The starting design was a 63-residue minibinder directed at an HTH LysR-type domain-containing protein from Lachnospiraceae.

Target sequence: MKYDDMEVKISIRIFKGEKAFGPGIAELLENIDRDGSLHKAAKSMNIAYSKAWKILKESEKALGFELVLGKRGGVSGGGSLLSDEGREILLKYREFEKRVKYETEKIFNDIF

Starting binder sequence: DLDDGEPLASPEMERRMEHVQSLAEAGRIDDARTAARATIVYAREQGESDLGMEFARTVLRQL

Backbone model:
């Protein structure tokens, strides 16, 4: 029928005055956690380093706490890691996103 | 959100920012400080956007 095979997708952006957190910063933090480096994370996401850095700093400024800490590197391990606060908000965002998407799909299927 | 992922700085400034970060990640702290200061000089001389200077100053405060 007219609405068959449609699906809904949403993007969730959280504001604290300014935009504080959203899908882009969430993915960036996950890649930093995986790769240990903002530079490597930006490359894996196909975004410019300046863009990744600015988005990170703007999110930290809006939230009022750091999301990423620099490691003082030894030869084997220099780079970046998530702060405790960064890991916490990332986990909370993904849980919130998951629950909202579930309800959104229910509402979509009821209306369409 | 990341929008389109487009650079916010010139290709040379991108290179300089990546270089500074690479040095810091390698634990080469004095070299990273030197590169960050050179980045500020470059940005002033070329009339670059404030992003490169903001980045370099942030690195210097953290190192």
């Amino acid at each position: 029928m007219k609405y068959d095979d449609m699906e809904v997708k949403i993007s969730i952006r959280i504001f604290k005055g300014e935009k504080a957190f959203g899908p882009g910063i969430a993915e960036l933090l996950e890649n930093i956690d995986r790769d240990g480096s903002l530079h490597k994370a930006a490359k894996s996401m196909n975004i410019a380093y300046s863009k990744a850095w600015k988005i990170l700093k703007e999110s930290e400024k809006a939230l009022g706490f750091e999301l990423v800490l620099g490691k003082r590197g030894g030869v084997s391990g220099g780079g970046s890691l998530l702060s405790d606060e960064g890991r916490e908000i990332l986990l909370k965002y993904r849980e919130f996103e998951k629950r909202v998407k579930y309800e959104t799909e229910k509402i979509f299927n009821d209306i369409f | 959100d990341l929008d389109d992922g487009e650079p916010l700085a010139s290709p040379e400034m991108e290179r300089r920012m990546e270089h500074v970060q690479s040095l810091a990640e390698a634990g080469r702290i004095d070299d990273a400080r030197t590169a960050a200061r050179a980045t500020i000089v470059y940005a002033r001389e070329q009339g670059e956007s404030d992003l490169g200077m903001e980045f370099a100053r942030t690195v210097l405060r953290q190192l």

All structures and effects described here came from comparing computed models, and none was measured.

The binder met the target with its N-terminal loop and helices 1 and 3. In the loop, Leu2 rested among target Gly24, Met45, Ile47 and Ile55, Gly5 and Pro7 held target Ala48, and Leu8 lay against target Ser50, Lys51 and Lys54. From helix 1, Glu14 hydrogen-bonded to target Ser50, while Met17, Glu18 and Gln21 gathered around target Tyr49. Helix 3 brought Leu51, Glu54, Phe55 and Thr58 against target Trp53.

Weaker binding to the target was computed for Glu54→Leu. At this helix 3 position, both the old and the new side chain touched target Trp53, so the contacts did not explain the loss. One possibility is that a negative charge suited the surroundings, which included target Lys54 and Lys57. The starting sequence remained the working design.

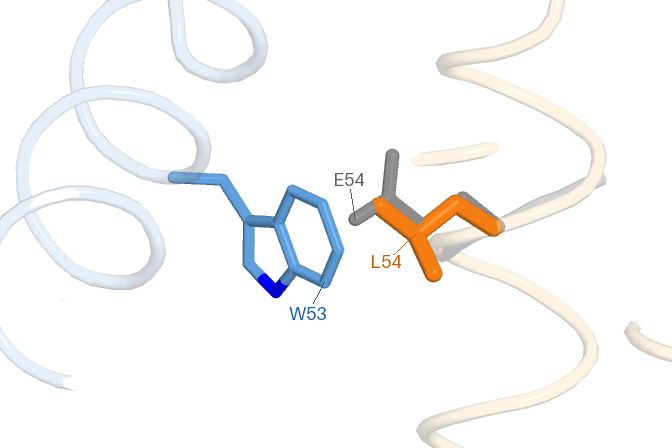
Glu54→Leu beside target Trp53, with the old side chain in gray, the new one in orange and the target residue in blue. Here and below, any dashes link polar atoms that lie close in one sampled model; some don't hold up in repeat predictions, and the text doesn't count them.

Ala24→Val yielded a binder predicted to hold the target more tightly. Neither residue at this helix 1 position made a lasting contact with the target. Elsewhere, binder Glu14 gained a hydrogen bond to the backbone of target Tyr49, and binder Asp1 lost its salt bridge to target Arg13. The benefit was presumably indirect, perhaps a small adjustment in the seating of the helix. Val24 entered the working design.

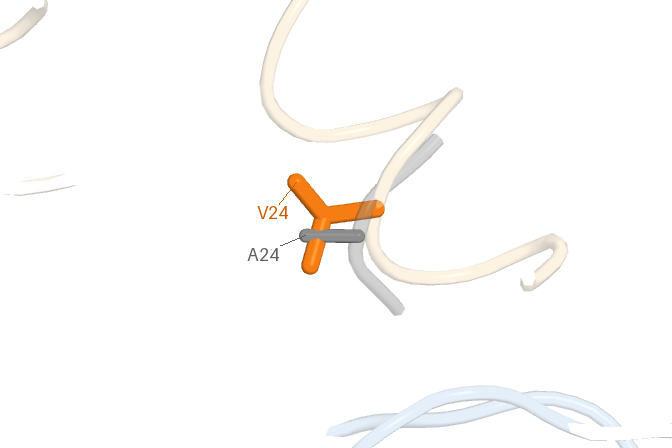
Ala24→Val, with no target residue near enough to be shown.

Relative to the working design, Asp1→Tyr weakened the modelled association. The aspartate had only grazed the target, around Arg13, Lys19 and Pro23, and the tyrosine found no stable partner. Next door, binder Leu2 came away from target Gly24, Ile47 and Ile55, suggesting that the cost lay in dislodging this hydrophobic neighbor. Asp1 was retained.

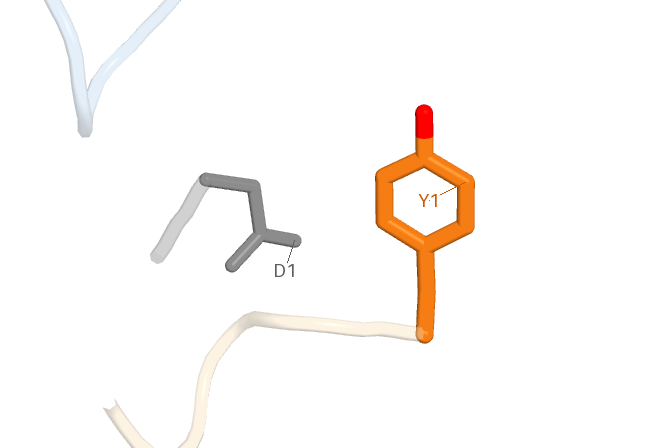
Asp1→Tyr, with the earlier binder superimposed on the new pose and no target residue close enough to draw.

With Glu25→Thr, predicted binding came out weaker than for the working design. Glu25, on helix 1, had lain against Gly78 in a target loop, with a hydrogen bond joining their backbones. Threonine kept no consistent contact. Although any residue has a backbone to offer, a short, β-branched side chain may have been unable to hold the target loop close enough to use it. The substitution was dropped.

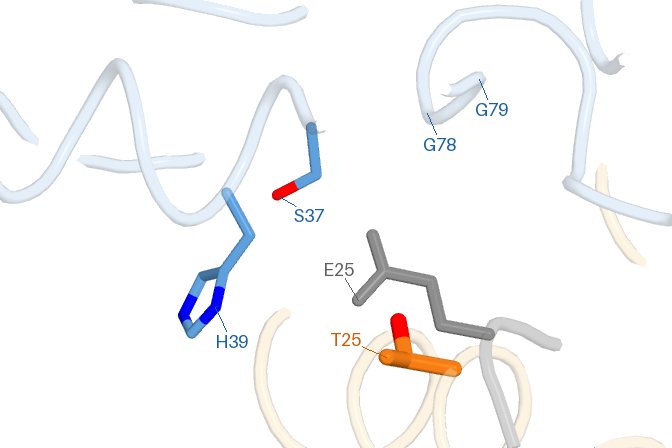
Glu25→Thr near target Ser37, His39, Gly78 and Gly79.

Against the target, the Glu54→Asp variant was predicted to perform on par with the working design. In that design, binder Glu54 touched target Trp53 and formed a salt bridge with target Lys54, whereas the shorter aspartate kept only the tryptophan contact. The bridge itself thus appeared dispensable. Taken with the leucine result, this suggested that acidic or polar character mattered more than reach. Glu54 stayed.

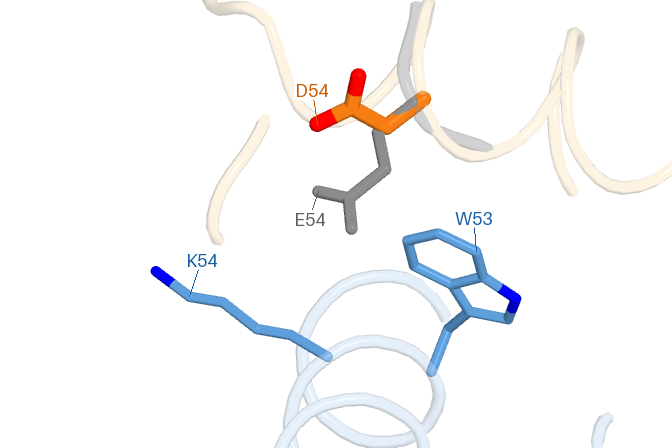
Glu54→Asp alongside target Trp53 and Lys54.

For Glu14→Thr, the predicted outcome was a loss of affinity. From helix 1, the glutamate had hydrogen-bonded to the backbone of target Tyr49 and Ser50 and to the serine side chain. Threonine still bonded to that side chain but lost the backbone. The binder shifted, bringing its Met17 onto target Trp53, while its Gly5 and Pro7 released target Ala48 and its Leu8 backbone lost a hydrogen bond to target Ser50. The glutamate therefore seemed to position the loop as well as its own helix, and it was kept.

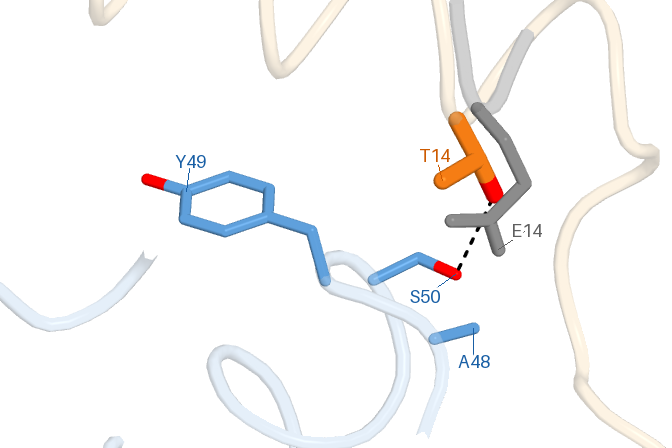
Glu14→Thr facing target Ala48, Tyr49 and Ser50.

Tighter binding was computed for Leu8→Glu. The leucine in this loop position had rested against target Ser50, Lys51 and Lys54, with its backbone hydrogen-bonded to the serine. Glutamate preserved all of this and added salt bridges to both lysines. Its methylene groups could still lie along the target while its carboxylate answered the positive charge, which probably accounted for the gain. Glu8 joined Val24 in the working design.

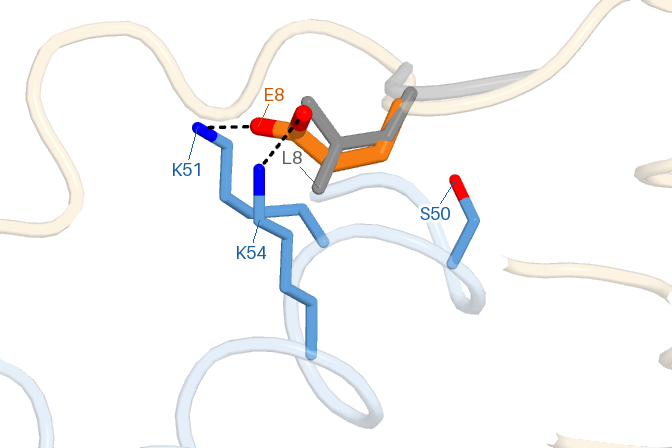
Leu8→Glu among target Ser50, Lys51 and Lys54.

Phe55→Leu gave a far looser binder in the prediction. Like the phenylalanine on helix 3, leucine touched target Tyr49 and Trp53, but the binder settled differently. Its Glu14 and Met17 no longer nestled against target Ser50, and its Glu18 left target Tyr49. New interactions, including a salt bridge from binder Asp3 to target Lys51, did not compensate. The broad, flat ring may have been needed to seat the helices against the target's aromatic side chains. Phe55 was retained.

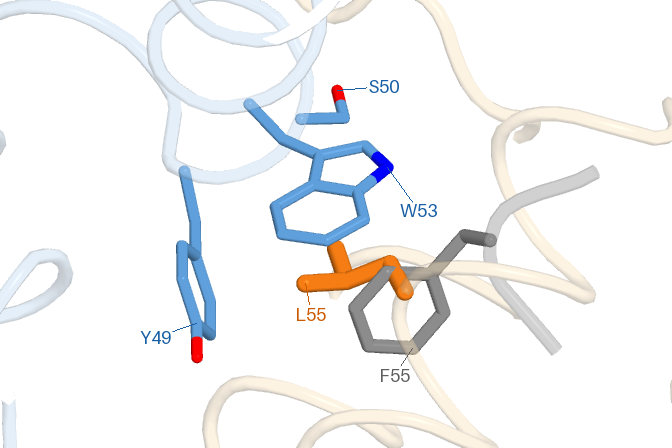
Phe55→Leu next to target Tyr49, Ser50 and Trp53.

Compared with the working design, Met17→Trp greatly weakened the predicted association. The methionine had extended from helix 1 to target Tyr49 and Ser50. With tryptophan, the binder could not be placed reliably, so no new contacts could be assigned. A rigid indole was plausibly too bulky for a space occupied by a slender, flexible chain. The variant was set aside.

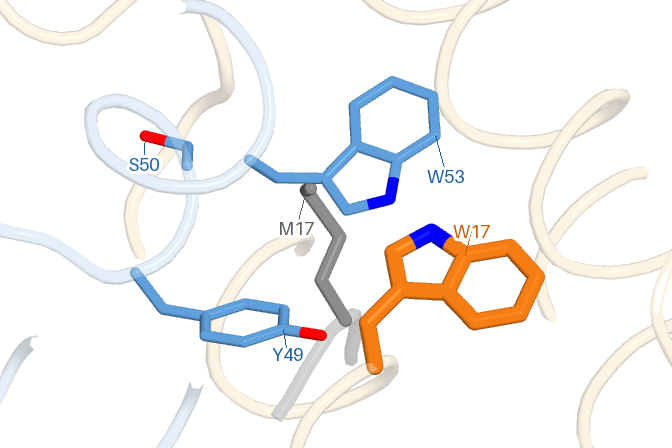
Met17→Trp, with the variant overlaid on the earlier design's pose, beside target Tyr49, Ser50 and Trp53.

With Glu14→Met, modelled binding came out weaker than for the working design. Methionine still touched target Ser50, but it lost the contact with target Ala48 and all of the glutamate's hydrogen bonds. Binder Gly5 and Pro7 again let go of target Ala48, and binder Glu8 rearranged its hydrogen bonding. Because methionine is roughly as long as glutamate, the result pointed to a need for the carboxylate as a hydrogen-bond acceptor. Glu14 remained.

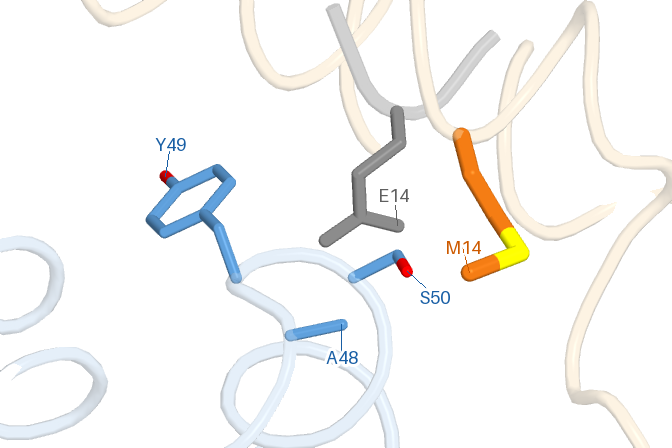
Glu14→Met opposite target Ala48, Tyr49 and Ser50.

The Glu8→Tyr variant was predicted to perform worse against the target than the working design. Tyrosine still covered target Ser50, Lys51 and Lys54, but the salt bridges disappeared, along with the backbone hydrogen bond to the serine. The bond between binder Gly5 and target Ala48 also broke. Leucine and tyrosine had both reached the lysines and both fared worse than glutamate, which argued that charge was the useful property. Glu8 was kept.

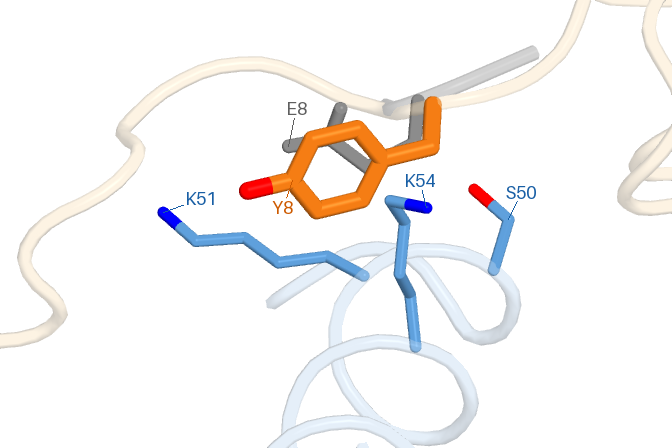
Glu8→Tyr against target Ser50, Lys51 and Lys54.

Much weaker binding was computed for Leu51→Tyr. The leucine on helix 3 had fitted against target Ser50, Trp53 and Lys54, and tyrosine kept the latter two while losing the serine. So modest a change in contacts did not fully explain so large a penalty, although a long, hydroxyl-tipped ring may have fitted poorly where a compact aliphatic group had sat. Leu51 stayed in place.

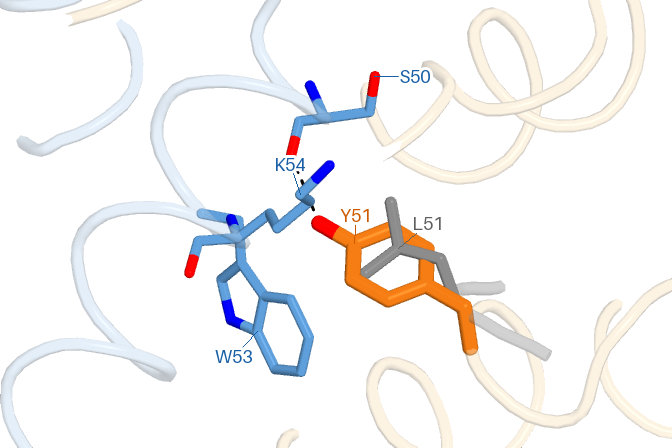
Leu51→Tyr near target Ser50, Trp53 and Lys54.

Leu2→Tyr yielded a binder with predicted affinity equivalent to that of the working design. Tyrosine maintained the leucine's contacts with target Gly24, Ile47 and Ile55 and also reached target Met45. The end of the binder loop apparently had room for a larger hydrophobic group, but the added contact brought no clear advantage, and Leu2 was retained.

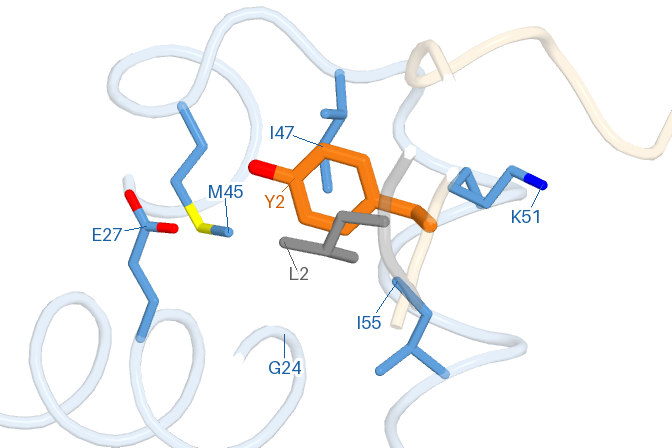
Leu2→Tyr amid target Gly24, Glu27, Met45, Ile47, Lys51 and Ile55.

Glu14→Thr, now made in the working design that carried Glu8, weakened the predicted association again. Threonine kept a hydrogen bond to the side chain of target Ser50 but none to the backbone of target Tyr49 or Ser50. Binder Gly5 lost its bond to target Ala48, binder Glu8 parted from target Ser50, and binder Asp4 came near the like charge of target Glu58. The improvement at position 8 evidently had not freed the loop from its reliance on Glu14, which stayed.

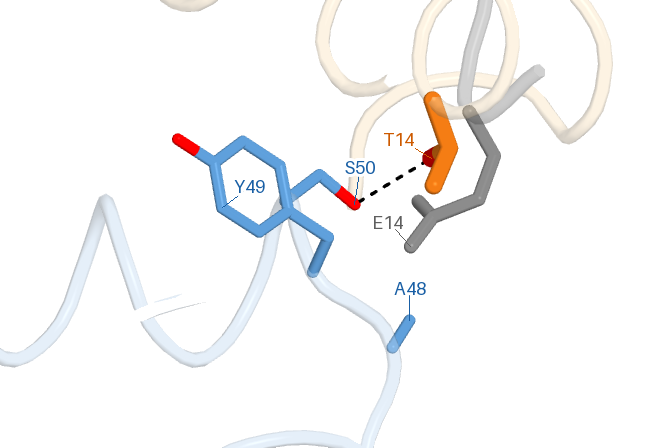
Glu14→Thr with target Ala48, Tyr49 and Ser50 alongside.

With Phe55→Met, computed binding came out weaker than for the working design. Methionine reached target Tyr49 and Trp53, as the ring had, and also target Ser50. As with leucine, however, binder Met17 left target Ser50 and binder Glu18 left target Tyr49. Binder Glu25 also exchanged its backbone bond to target Gly78 for a hydrogen bond to target His39. Both nonaromatic replacements had disturbed helix 1, implying that hydrophobicity alone could not replace the ring. Phe55 remained.

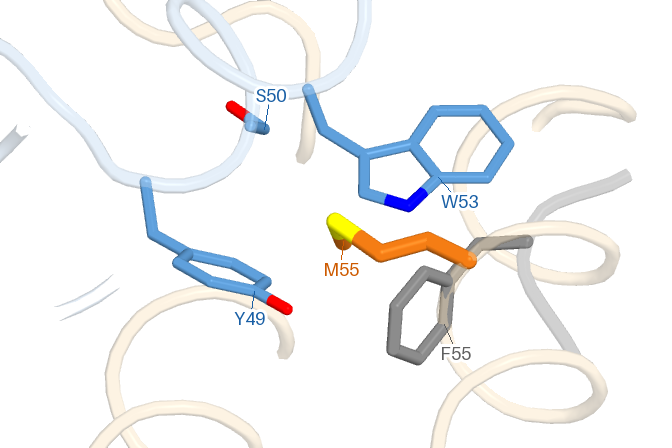
Phe55→Met beside target Tyr49, Ser50 and Trp53.

Against the target, the Gln21→Ala variant was predicted to outperform the working design. The glutamine on helix 1 had touched and hydrogen-bonded to target Tyr49. Alanine gave up that bond but stayed against the tyrosine and also met target His39. Binder Glu25 settled onto target Ser37 and His39, while binder Glu18 withdrew from the histidine. The smaller side chain may have allowed a closer fit that was worth more than the hydrogen bond. Ala21 was carried forward.

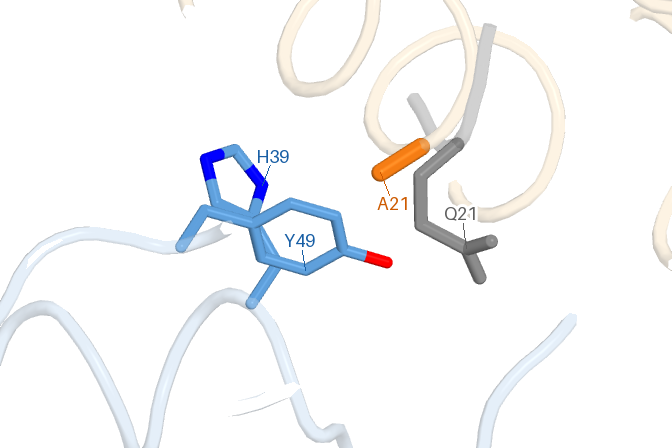
Gln21→Ala facing target His39 and Tyr49.

For Leu51→Ile, the predicted outcome was essentially no change in affinity. Isoleucine met target Ser50, Trp53 and Lys54 just as leucine had, although binder Glu25 lost its backbone hydrogen bond to target Gly78. Set beside the tyrosine result, this suggested that the site accepted either branching pattern in a compact aliphatic side chain. The working design kept Leu51.

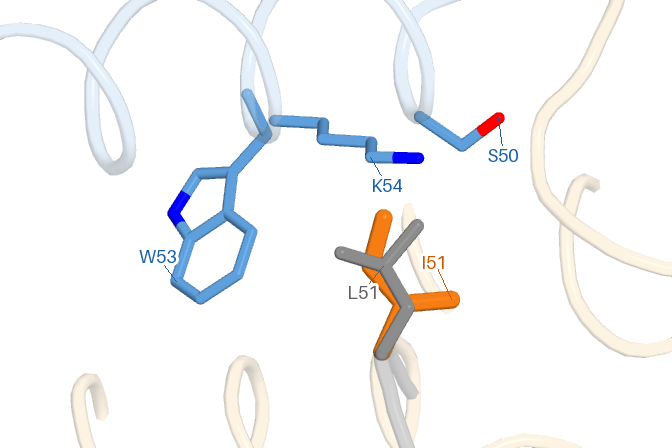
Leu51→Ile against target Ser50, Trp53 and Lys54.

The best design overall was Leu8→Glu + Gln21→Ala + Ala24→Val. It was predicted to bind far better than the starting design, and its interface was modelled with confidence.

Final binder sequence: DLDDGEPEASPEMERRMEHVASLVEAGRIDDARTAARATIVYAREQGESDLGMEFARTVLRQL

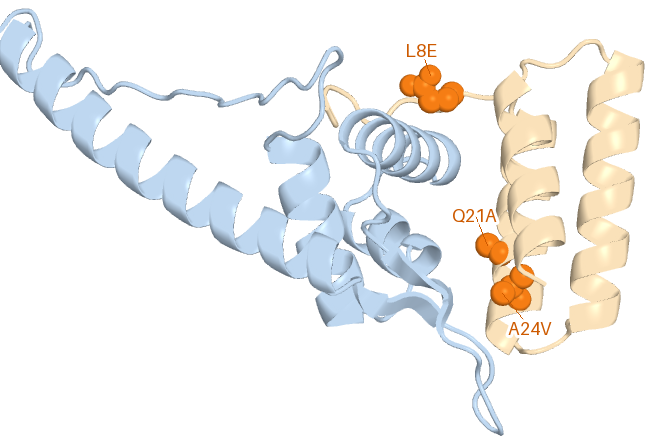
The whole final complex, with the target in pale blue, the binder in pale orange and the substituted side chains Glu8, Ala21 and Val24 as orange spheres.

The predictions favored a binder organized around target Tyr49, Ser50 and Trp53 and the neighboring Lys51 and Lys54. Its polar anchors were glutamate at position 14, hydrogen-bonding to the target backbone at Tyr49 and Ser50, and glutamate at position 8, pairing with the lysines. Its nonpolar contacts called for an aromatic ring at position 55, a slender methionine at 17, and leucine or isoleucine at 51. Along helix 1, a small residue was preferred at 21, valine over alanine at 24 despite its lack of steady contact, and glutamate over threonine at 25. There was more latitude at binder position 54, which accepted either acid, and at position 2, which accepted leucine or tyrosine.

The changes most strongly disfavored in the models were bulky aromatics at binder positions 17 and 51 and leucine in place of Phe55. The predictions also argued against methionine at 55, tyrosine at the N terminus, and uncharged replacements for the glutamates at 8, 14 and 54.